Scientist: The target is the addiction module toxin RelE, from Bacteria candidate phyla: MYELRFHPQVDKELGDLPKLARQATKKIHFPKIASSPFEASKPLSGPRRKFRKYVFSHKGVSYRIVYEIDRDVEVVYVLMVGKREGFYERLKRRVKGG

The starting nanobody, numbered sequentially along its chain, is: QVKLEESGGGLVQAGGSLRLSCAASGSISDIYIMGWFRQAPGKEREFVADIFVGGGKTYYADSVKGRFTIYRDNYKNTVYLQMNSLKPEDTAVYYCNARGLFETERYWGQGTQVTVSS

Folding the sequences together gives this model.
């Protein structure tokens, strides 16, 4: 079971989610990622392929969690969480130059 | 390329303290995580502590929590590991590690020996 570690901006992004979506993220989706990080998601394409995208829906809204896996220490580094709208633009800024 | 230079290892009695340093140089602008790992003779390399560059958020292995503190000096691009209440089981080679946003490779330092005598 992988330990999750969160980019500092993820704390802010979780706080911006609706309360029930935040609870679902923390109680359902983060544990699912921790249990099976390779199976729960698909790699991003292109130069960001070391990152993986986990997608879920909550009350009709689609959300994304982007993370990378460090198999050597069994850690998942969670880089970003948010709604689908504007997600890739925010991801580009966080990942710089992509 | 990123270069990691470790210092501060040595011999210390149980209960003592040491501070390890790791200076990063080179193409460091895309590094987003720095950390420490250790490897004792005959054991697998294990995680000790991580720090996120942009916000200073930290994580620790359970075995060192409350005794070790990782912190970073942004102006020097240096990460530190303050090790207090050292035990003989903390004896290991300690490796600095860095992860970048665009590279799949991790960067490793050469390691610094910490020996805790009983």
């Amino acid at each position: 079971m992988y330990e999750l570690r969160f980019h500092p901006q993820v704390d802010k992004e979780l706080g911006d989610l609706p309360k029930l979506a935040r609870q679902a993220t923390k109680k359902i989706h983060f544990p699912k990622i921790a249990s099976s990080p390779f199976e729960a998601s698909k790699p991003l394409s292109g130069p960001r392929r070391k990152f993986r995208k986990y997608v879920f829906s909550h009350k009709g809204v689609s959300y994304r969690i982007v993370y990378e896996i460090d198999r050597d220490v069994e850690v998942v580094y969670v880089l970003m969480v948010g709604k689908r709208e504007g997600f890739y633009e925010r991801l580009k800024r966080r990942v710089k130059g992509g | 390329q990123v270069k990691l230079e470790e210092s501060g290892g040595g011999l210390v009695q149980a209960g003592g303290s040491l501070r390890l340093s790791c200076a990063a140089s080179g193409s460091i602008s895309d590094i987003y995580i720095m950390g420490w790992f250790r490897q004792a003779p005959g054991k697998e390399r294990e995680f000790v502590a991580d720090i996120f560059v942009g916000g200073g958020k930290t994580y620790y292995a359970d075995s060192v929590k409350g005794r070790f503190t990782i912190y970073r000096d942004n102006y020097k691009n240096t990460v530190y590991l303050q090790m207090n209440s050292l035990k003989p089981e903390d004896t290991a080679v300690y490796y600095c590690n860095a992860r970048g946003l665009f590279e799949t490779e991790r960067y490793w330092g050469q390691g610094t020996q910490v020996t805790v005598s009983s």

Colleague: All structures and binding changes here come from computational predictions, not laboratory measurements.

Scientist: What happens with Ser29→Asp and Tyr32→Asn in the nanobody's CDR1?

Colleague: The pair is expected to reduce affinity sharply. Ser29 has no stable contact, while Tyr32 hydrogen-bonds to the target's Glu68. The shorter asparagine may not reach that far, but the variant has no reliable pose and the two effects cannot be separated.

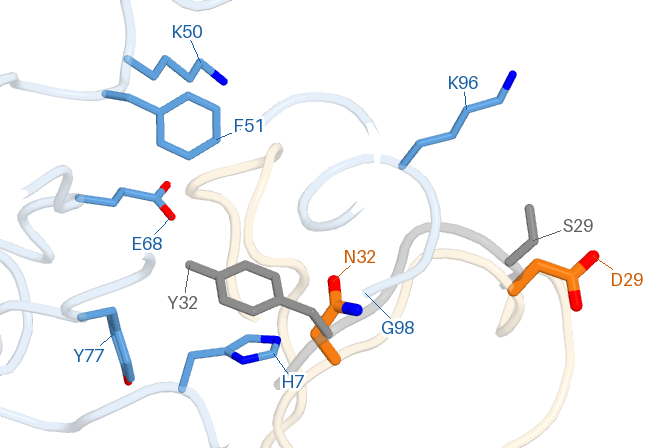
Tyr32→Asn and Ser29→Asp near target Lys50, Phe51 and Glu68, with old side chains gray, new ones orange and target residues blue. In every panel, a dashed line is a polar contact in that particular model; some don't hold up in repeat predictions, and the text doesn't count them.

Scientist: And Tyr32→Asp with Phe52→Leu in CDR2?

Colleague: This design is expected to reduce affinity, and its placement is uncertain. Phe52 normally lies against target Arg5, Phe6, His7 and Pro8. Leucine offers less surface, and aspartate could repel the target's Glu68, so either might be responsible.

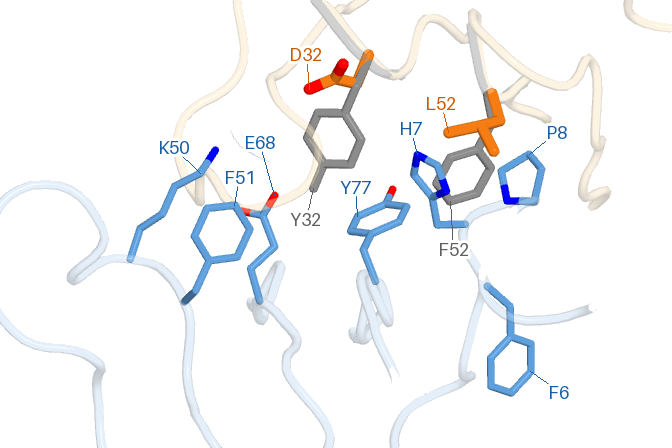
Phe52→Leu and Tyr32→Asp laid onto the earlier pose, near target His7, Pro8 and Glu68.

Scientist: What about Gly54→Gln in CDR2?

Colleague: It is expected to enhance affinity, and becomes the current lead. Glycine makes no lasting contact, whereas glutamine brushes target His7, Pro8, Arg94 and Gly97. A long polar side chain may bridge that gap, although the binder's Phe102 leaves target Val95.

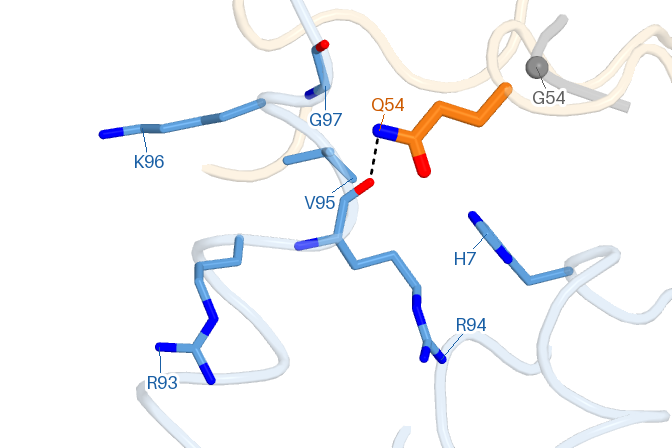
Gly54→Gln with target His7, Arg94 and Gly97.

Scientist: How do Phe102→Glu and Glu103→Ser in CDR3 compare with that lead?

Colleague: Together they are expected to enhance affinity, and both carry forward. Phe102 rests on target Pro47 and Arg48 in the previous lead, while Glu102 only grazes Lys50. Ser103 makes a backbone hydrogen bond to Lys50, where Glu103 had no consistent partner. The binder's Gln54 also settles against target His7. Glutamate may suit this basic loop, but neither mutation earns the credit alone.

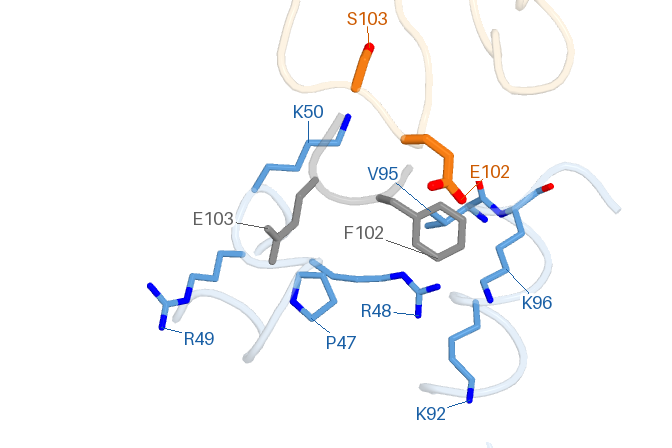
Phe102→Glu and Glu103→Ser with target Pro47, Arg48 and Lys50.

Scientist: What comes of Ser29→Tyr and Ile33→Leu in CDR1, plus Thr104→Pro in CDR3?

Colleague: The three are expected to enhance affinity, so this is now the current lead. Tyr29 adds a faint contact with target Val95, Leu33 sits on Tyr77 as isoleucine did, and Pro104 skims Lys50 as threonine did. The binder's Asp50 regains packing on target Tyr77, while Tyr32 loses it. These small shifts do not clearly explain the gain.

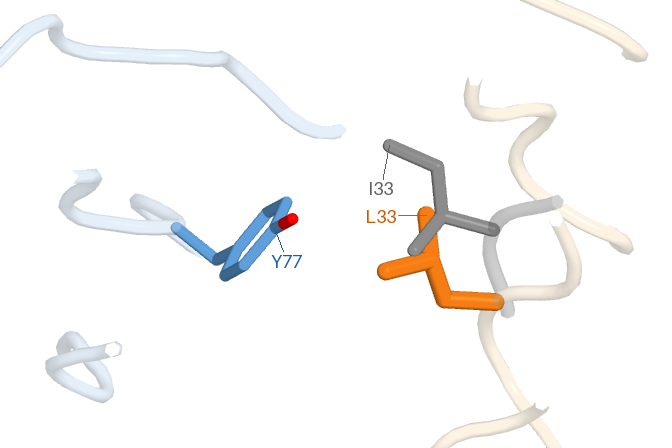
Ile33→Leu beside target Tyr77.

Scientist: What does Tyr32→Gly do on its own?

Colleague: A large reduction in affinity is expected. In the current lead, Tyr32 hydrogen-bonds to target Glu68 and packs against Leu79. Glycine can do neither and may loosen CDR1. The model finds no convincing pose, which suggests this side chain is an anchor.

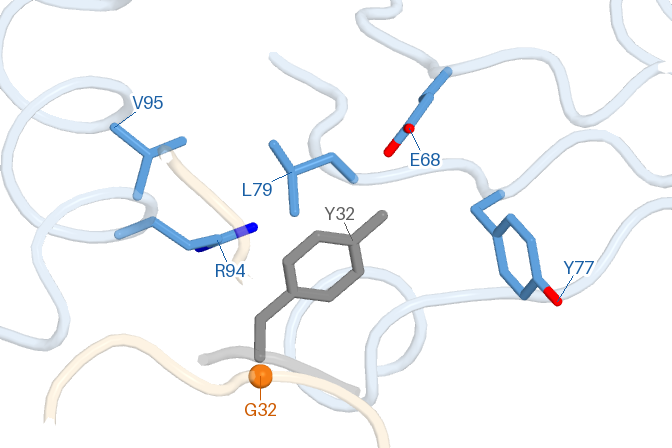
Tyr32→Gly with target Glu68, Tyr77 and Leu79.

Scientist: And Gly55→Leu in CDR2?

Colleague: Affinity is expected to stay about the same, so the lead is unchanged. Leucine turns a glancing contact with target Pro8 into real packing. There seems to be room here, but extra hydrophobic contact brings no clear reward.

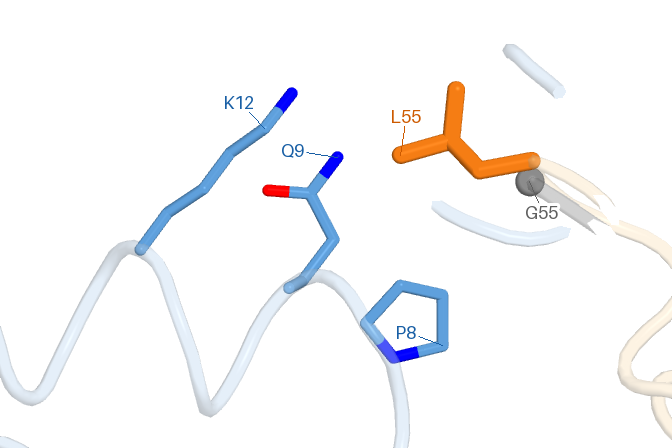
Gly55→Leu with target Pro8, Gln9 and Lys12.

Scientist: Suppose Gly55→Ser comes with Ser103→Asp?

Colleague: That combination is expected to reduce affinity greatly. Ser55 packs on target Pro8, but Asp103 loses the backbone hydrogen bond to Lys50 and only brushes that residue and Pro47. The binder's Gln54 also stops packing on His7. Since position 55 tolerates leucine, aspartate is the likelier cause, though it is not isolated. An acid near a lysine is no guarantee of a salt bridge.

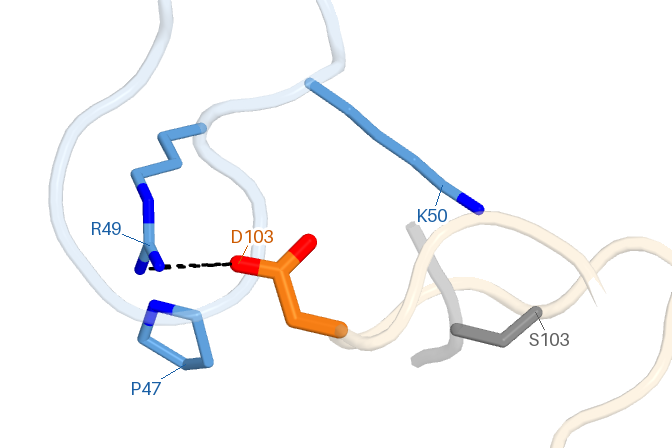
Ser103→Asp with target Pro47, Arg49 and Lys50.

Scientist: What about Glu102→Ser?

Colleague: It is expected to leave affinity essentially unchanged, and the lead keeps glutamate. There, Glu102 forms a salt bridge with target Arg48, which serine replaces with a hydrogen bond. A neutral polar partner appears to be enough.

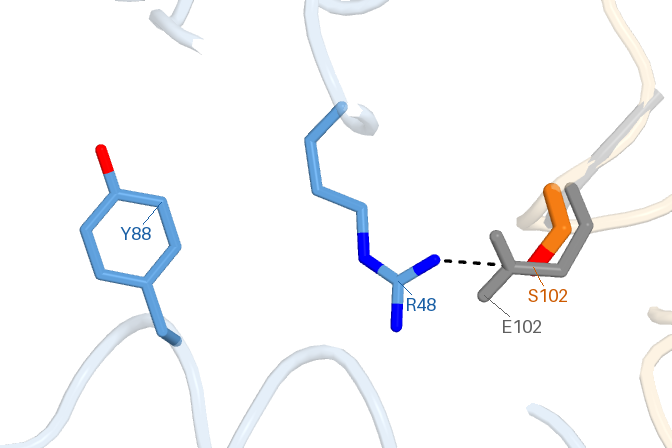
Glu102→Ser with target Arg48 and Tyr88.

Scientist: How does Tyr32→Phe fare?

Colleague: It is expected to reduce affinity, though less than glycine. The ring keeps its contact with target Leu79 and adds Phe51 and Val95, but without the hydroxyl it cannot hydrogen-bond to Glu68. The added packing apparently does not replace that bond.

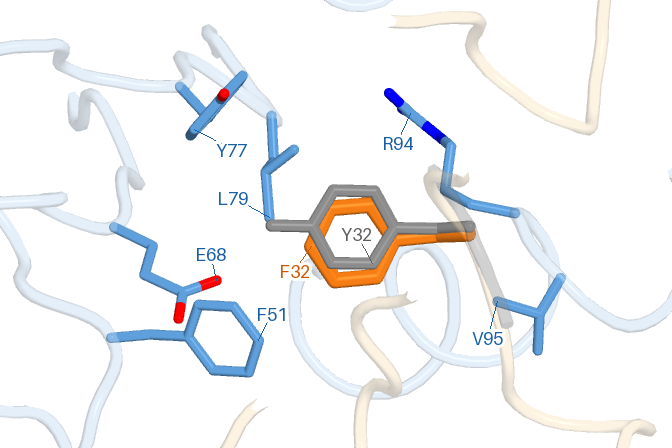
Tyr32→Phe with target Phe51, Glu68, Leu79 and Val95.

Scientist: What if Gln54→Gly restores the starting residue?

Colleague: The reversal is expected to reduce affinity. In the current lead, Gln54 hydrogen-bonds to target His7 and packs against both His7 and Arg94. Glycine gives all of that up, supporting the idea that the glutamine side chain itself contributes.

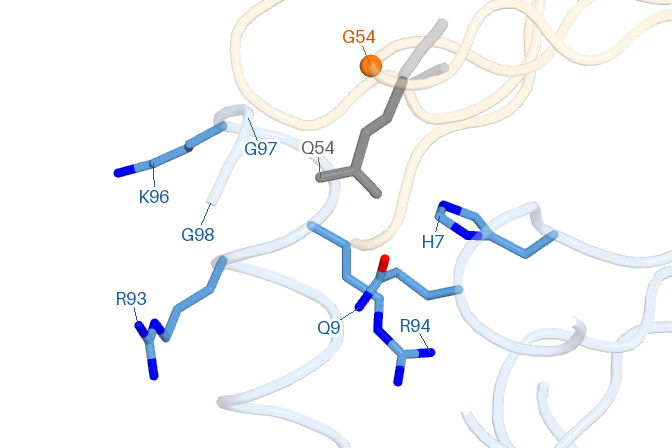
Gln54→Gly with target His7 and Arg94.

Scientist: And Tyr59→Leu in CDR2?

Colleague: Affinity is expected to fall steeply. Tyr59 lies along target Arg5 and hydrogen-bonds to the backbone of Phe6. Leucine keeps the Arg5 contact but has no polar group for that bond, and the binder's Asp50 stops packing on Tyr77. Tyrosine probably helps fix CDR2 against the target's strand.

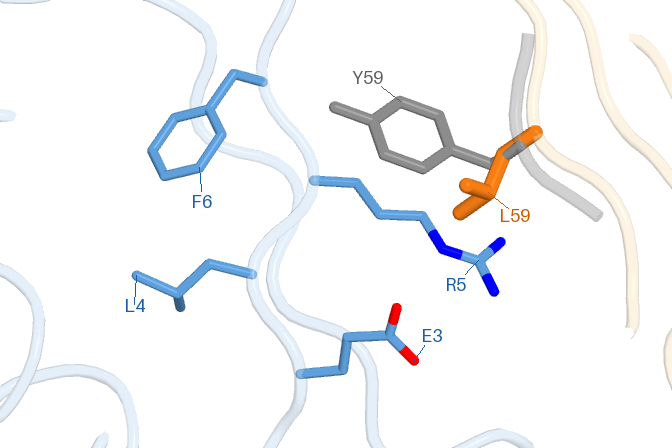
Tyr59→Leu with target Arg5 and Phe6.

Scientist: What about Asp30→Asn, Tyr32→His and Leu33→Gly, all in CDR1?

Colleague: This design is expected to reduce affinity markedly, and it has no dependable pose. Asp30 only grazes target Val95, but Tyr32 engages Glu68 and Leu79, and Leu33 covers Tyr77. Histidine is shorter than tyrosine and glycine offers no side chain, so two supports may weaken at once. Their shares are unknown.

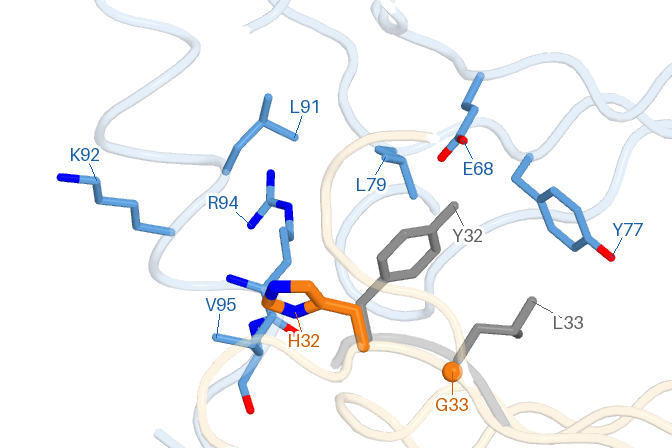
Tyr32→His and Leu33→Gly laid onto the earlier pose, near target Glu68, Tyr77 and Leu79.

Scientist: What does Phe52→Val do alone?

Colleague: It is expected to reduce affinity substantially. The lead's ring spans target Phe6, His7 and Pro8, while the valine variant cannot be placed with confidence. Valine is hydrophobic too, but probably too small to cover that surface.

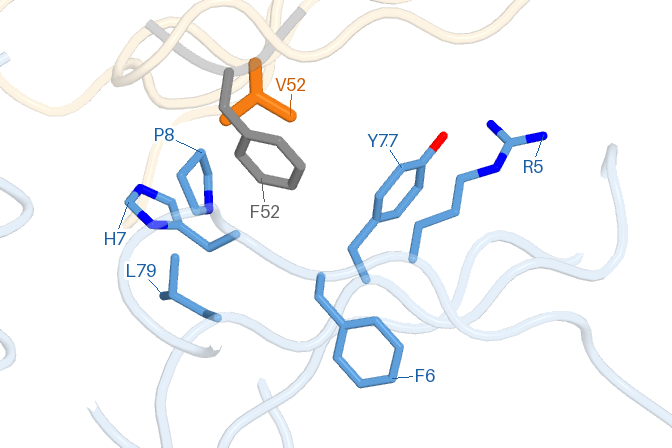
Phe52→Val with target Phe6, His7 and Pro8.

Scientist: And Phe52→Arg with Gly55→Trp and Glu102→Phe?

Colleague: A major reduction in affinity is expected, again without a trustworthy pose. The design removes the ring at position 52 and the salt bridge to target Arg48. Arginine might be repelled by the target's Arg5, and tryptophan might crowd Pro8, but no single cause can be picked out.

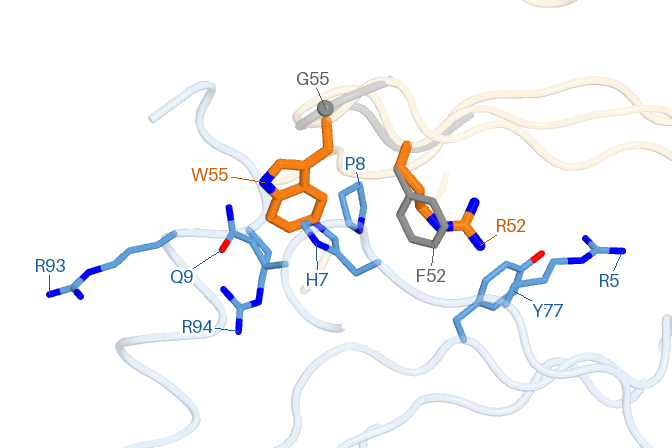
Phe52→Arg and Gly55→Trp laid onto the earlier pose, near target Arg5, His7 and Pro8.

Scientist: What happens with Asp50→Ser in CDR2?

Colleague: Little change in affinity is expected, and the lead stands. Asp50 forms a salt bridge with target Arg5, and both hydrogen-bonds to and packs on Tyr77. Serine keeps only a light touch on Arg5. Meanwhile the binder's Tyr32 gains packing on Phe51, and its Arg106 pairs with target Asp72. These may compensate, so even a well-connected residue can be replaceable.

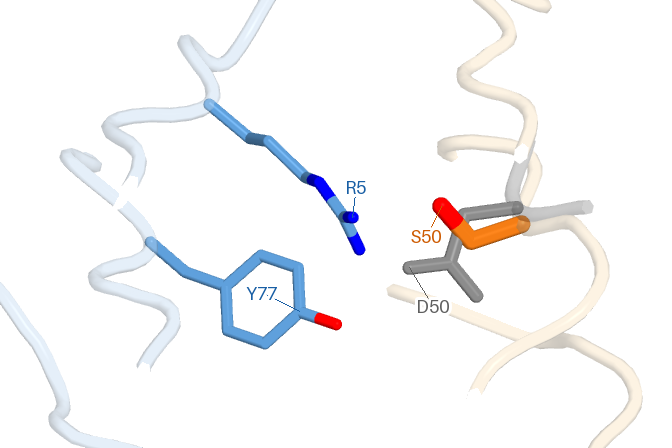
Asp50→Ser with target Arg5 and Tyr77.

Scientist: How about Tyr32→Leu with Leu33→Pro?

Colleague: The pair is expected to reduce affinity. Leu32 packs on target Tyr77 and Leu79 but cannot hydrogen-bond to Glu68, while Pro33 still meets Tyr77. The binder's Tyr29 and Ile31 gain packing, yet its Arg99 stops packing on Asp70 and Tyr77. As with Phe32, more hydrophobic contact seems a poor trade for the hydroxyl, although proline may also reshape the loop.

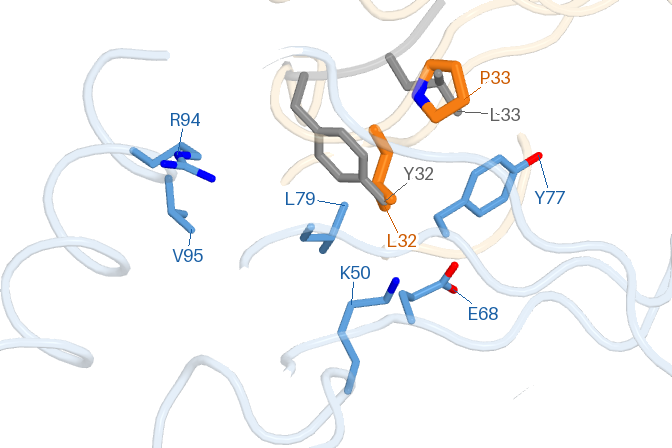
Tyr32→Leu and Leu33→Pro with target Glu68, Tyr77 and Leu79.

Scientist: Which design is best overall?

Colleague: The one carrying Ser29→Tyr, Ile33→Leu, Gly54→Gln, Phe102→Glu, Glu103→Ser and Thr104→Pro. It is expected to enhance affinity greatly over the start, with moderate confidence in the modelled interface. Its sequence is: QVKLEESGGGLVQAGGSLRLSCAASGSIYDIYLMGWFRQAPGKEREFVADIFVQGGKTYYADSVKGRFTIYRDNYKNTVYLQMNSLKPEDTAVYYCNARGLESPERYWGQGTQVTVSS

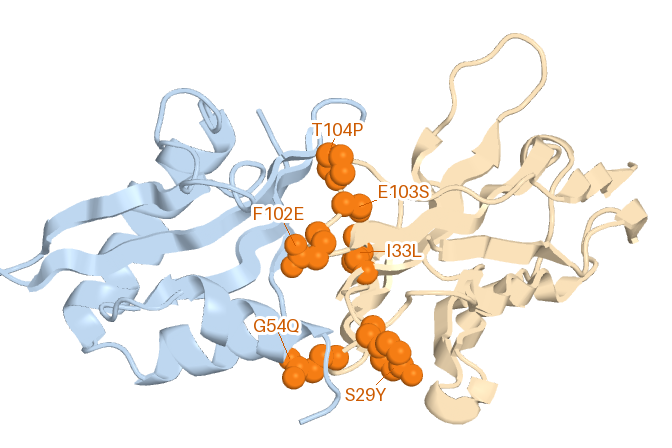
The final complex, with the target pale blue, the binder pale orange and side chains that differ from the start as orange spheres.

Scientist: So what does this target want from a binder?

Colleague: The predictions favor three aromatic anchors: Tyr32 reaching target Glu68 and Leu79, Phe52 covering Phe6 through Pro8, and Tyr59 lying on Arg5 and bonding to the Phe6 backbone. They also favor glutamine at binder position 54, reaching target His7 and Arg94. In CDR3, glutamate or serine at 102 suits target Arg48, and serine at 103 is compatible with a backbone bond to Lys50.

The modelled interface also has Leu33 on target Tyr77, framework Phe37 and Phe47 on Val73, and Leu101 on Phe51 and Val95. The binder's Lys57 pairs with Asp11, Arg99 with Glu68 and Asp70, and Arg106 with Asp70. None of these positions is varied alone, so their importance is less certain.

Binder position 50 tolerates serine and 55 tolerates leucine. The predictions argue against shrinking the aromatic anchors, trading their hydrogen bonds for hydrophobic contact, returning position 54 to glycine and, more tentatively, placing aspartate at 103.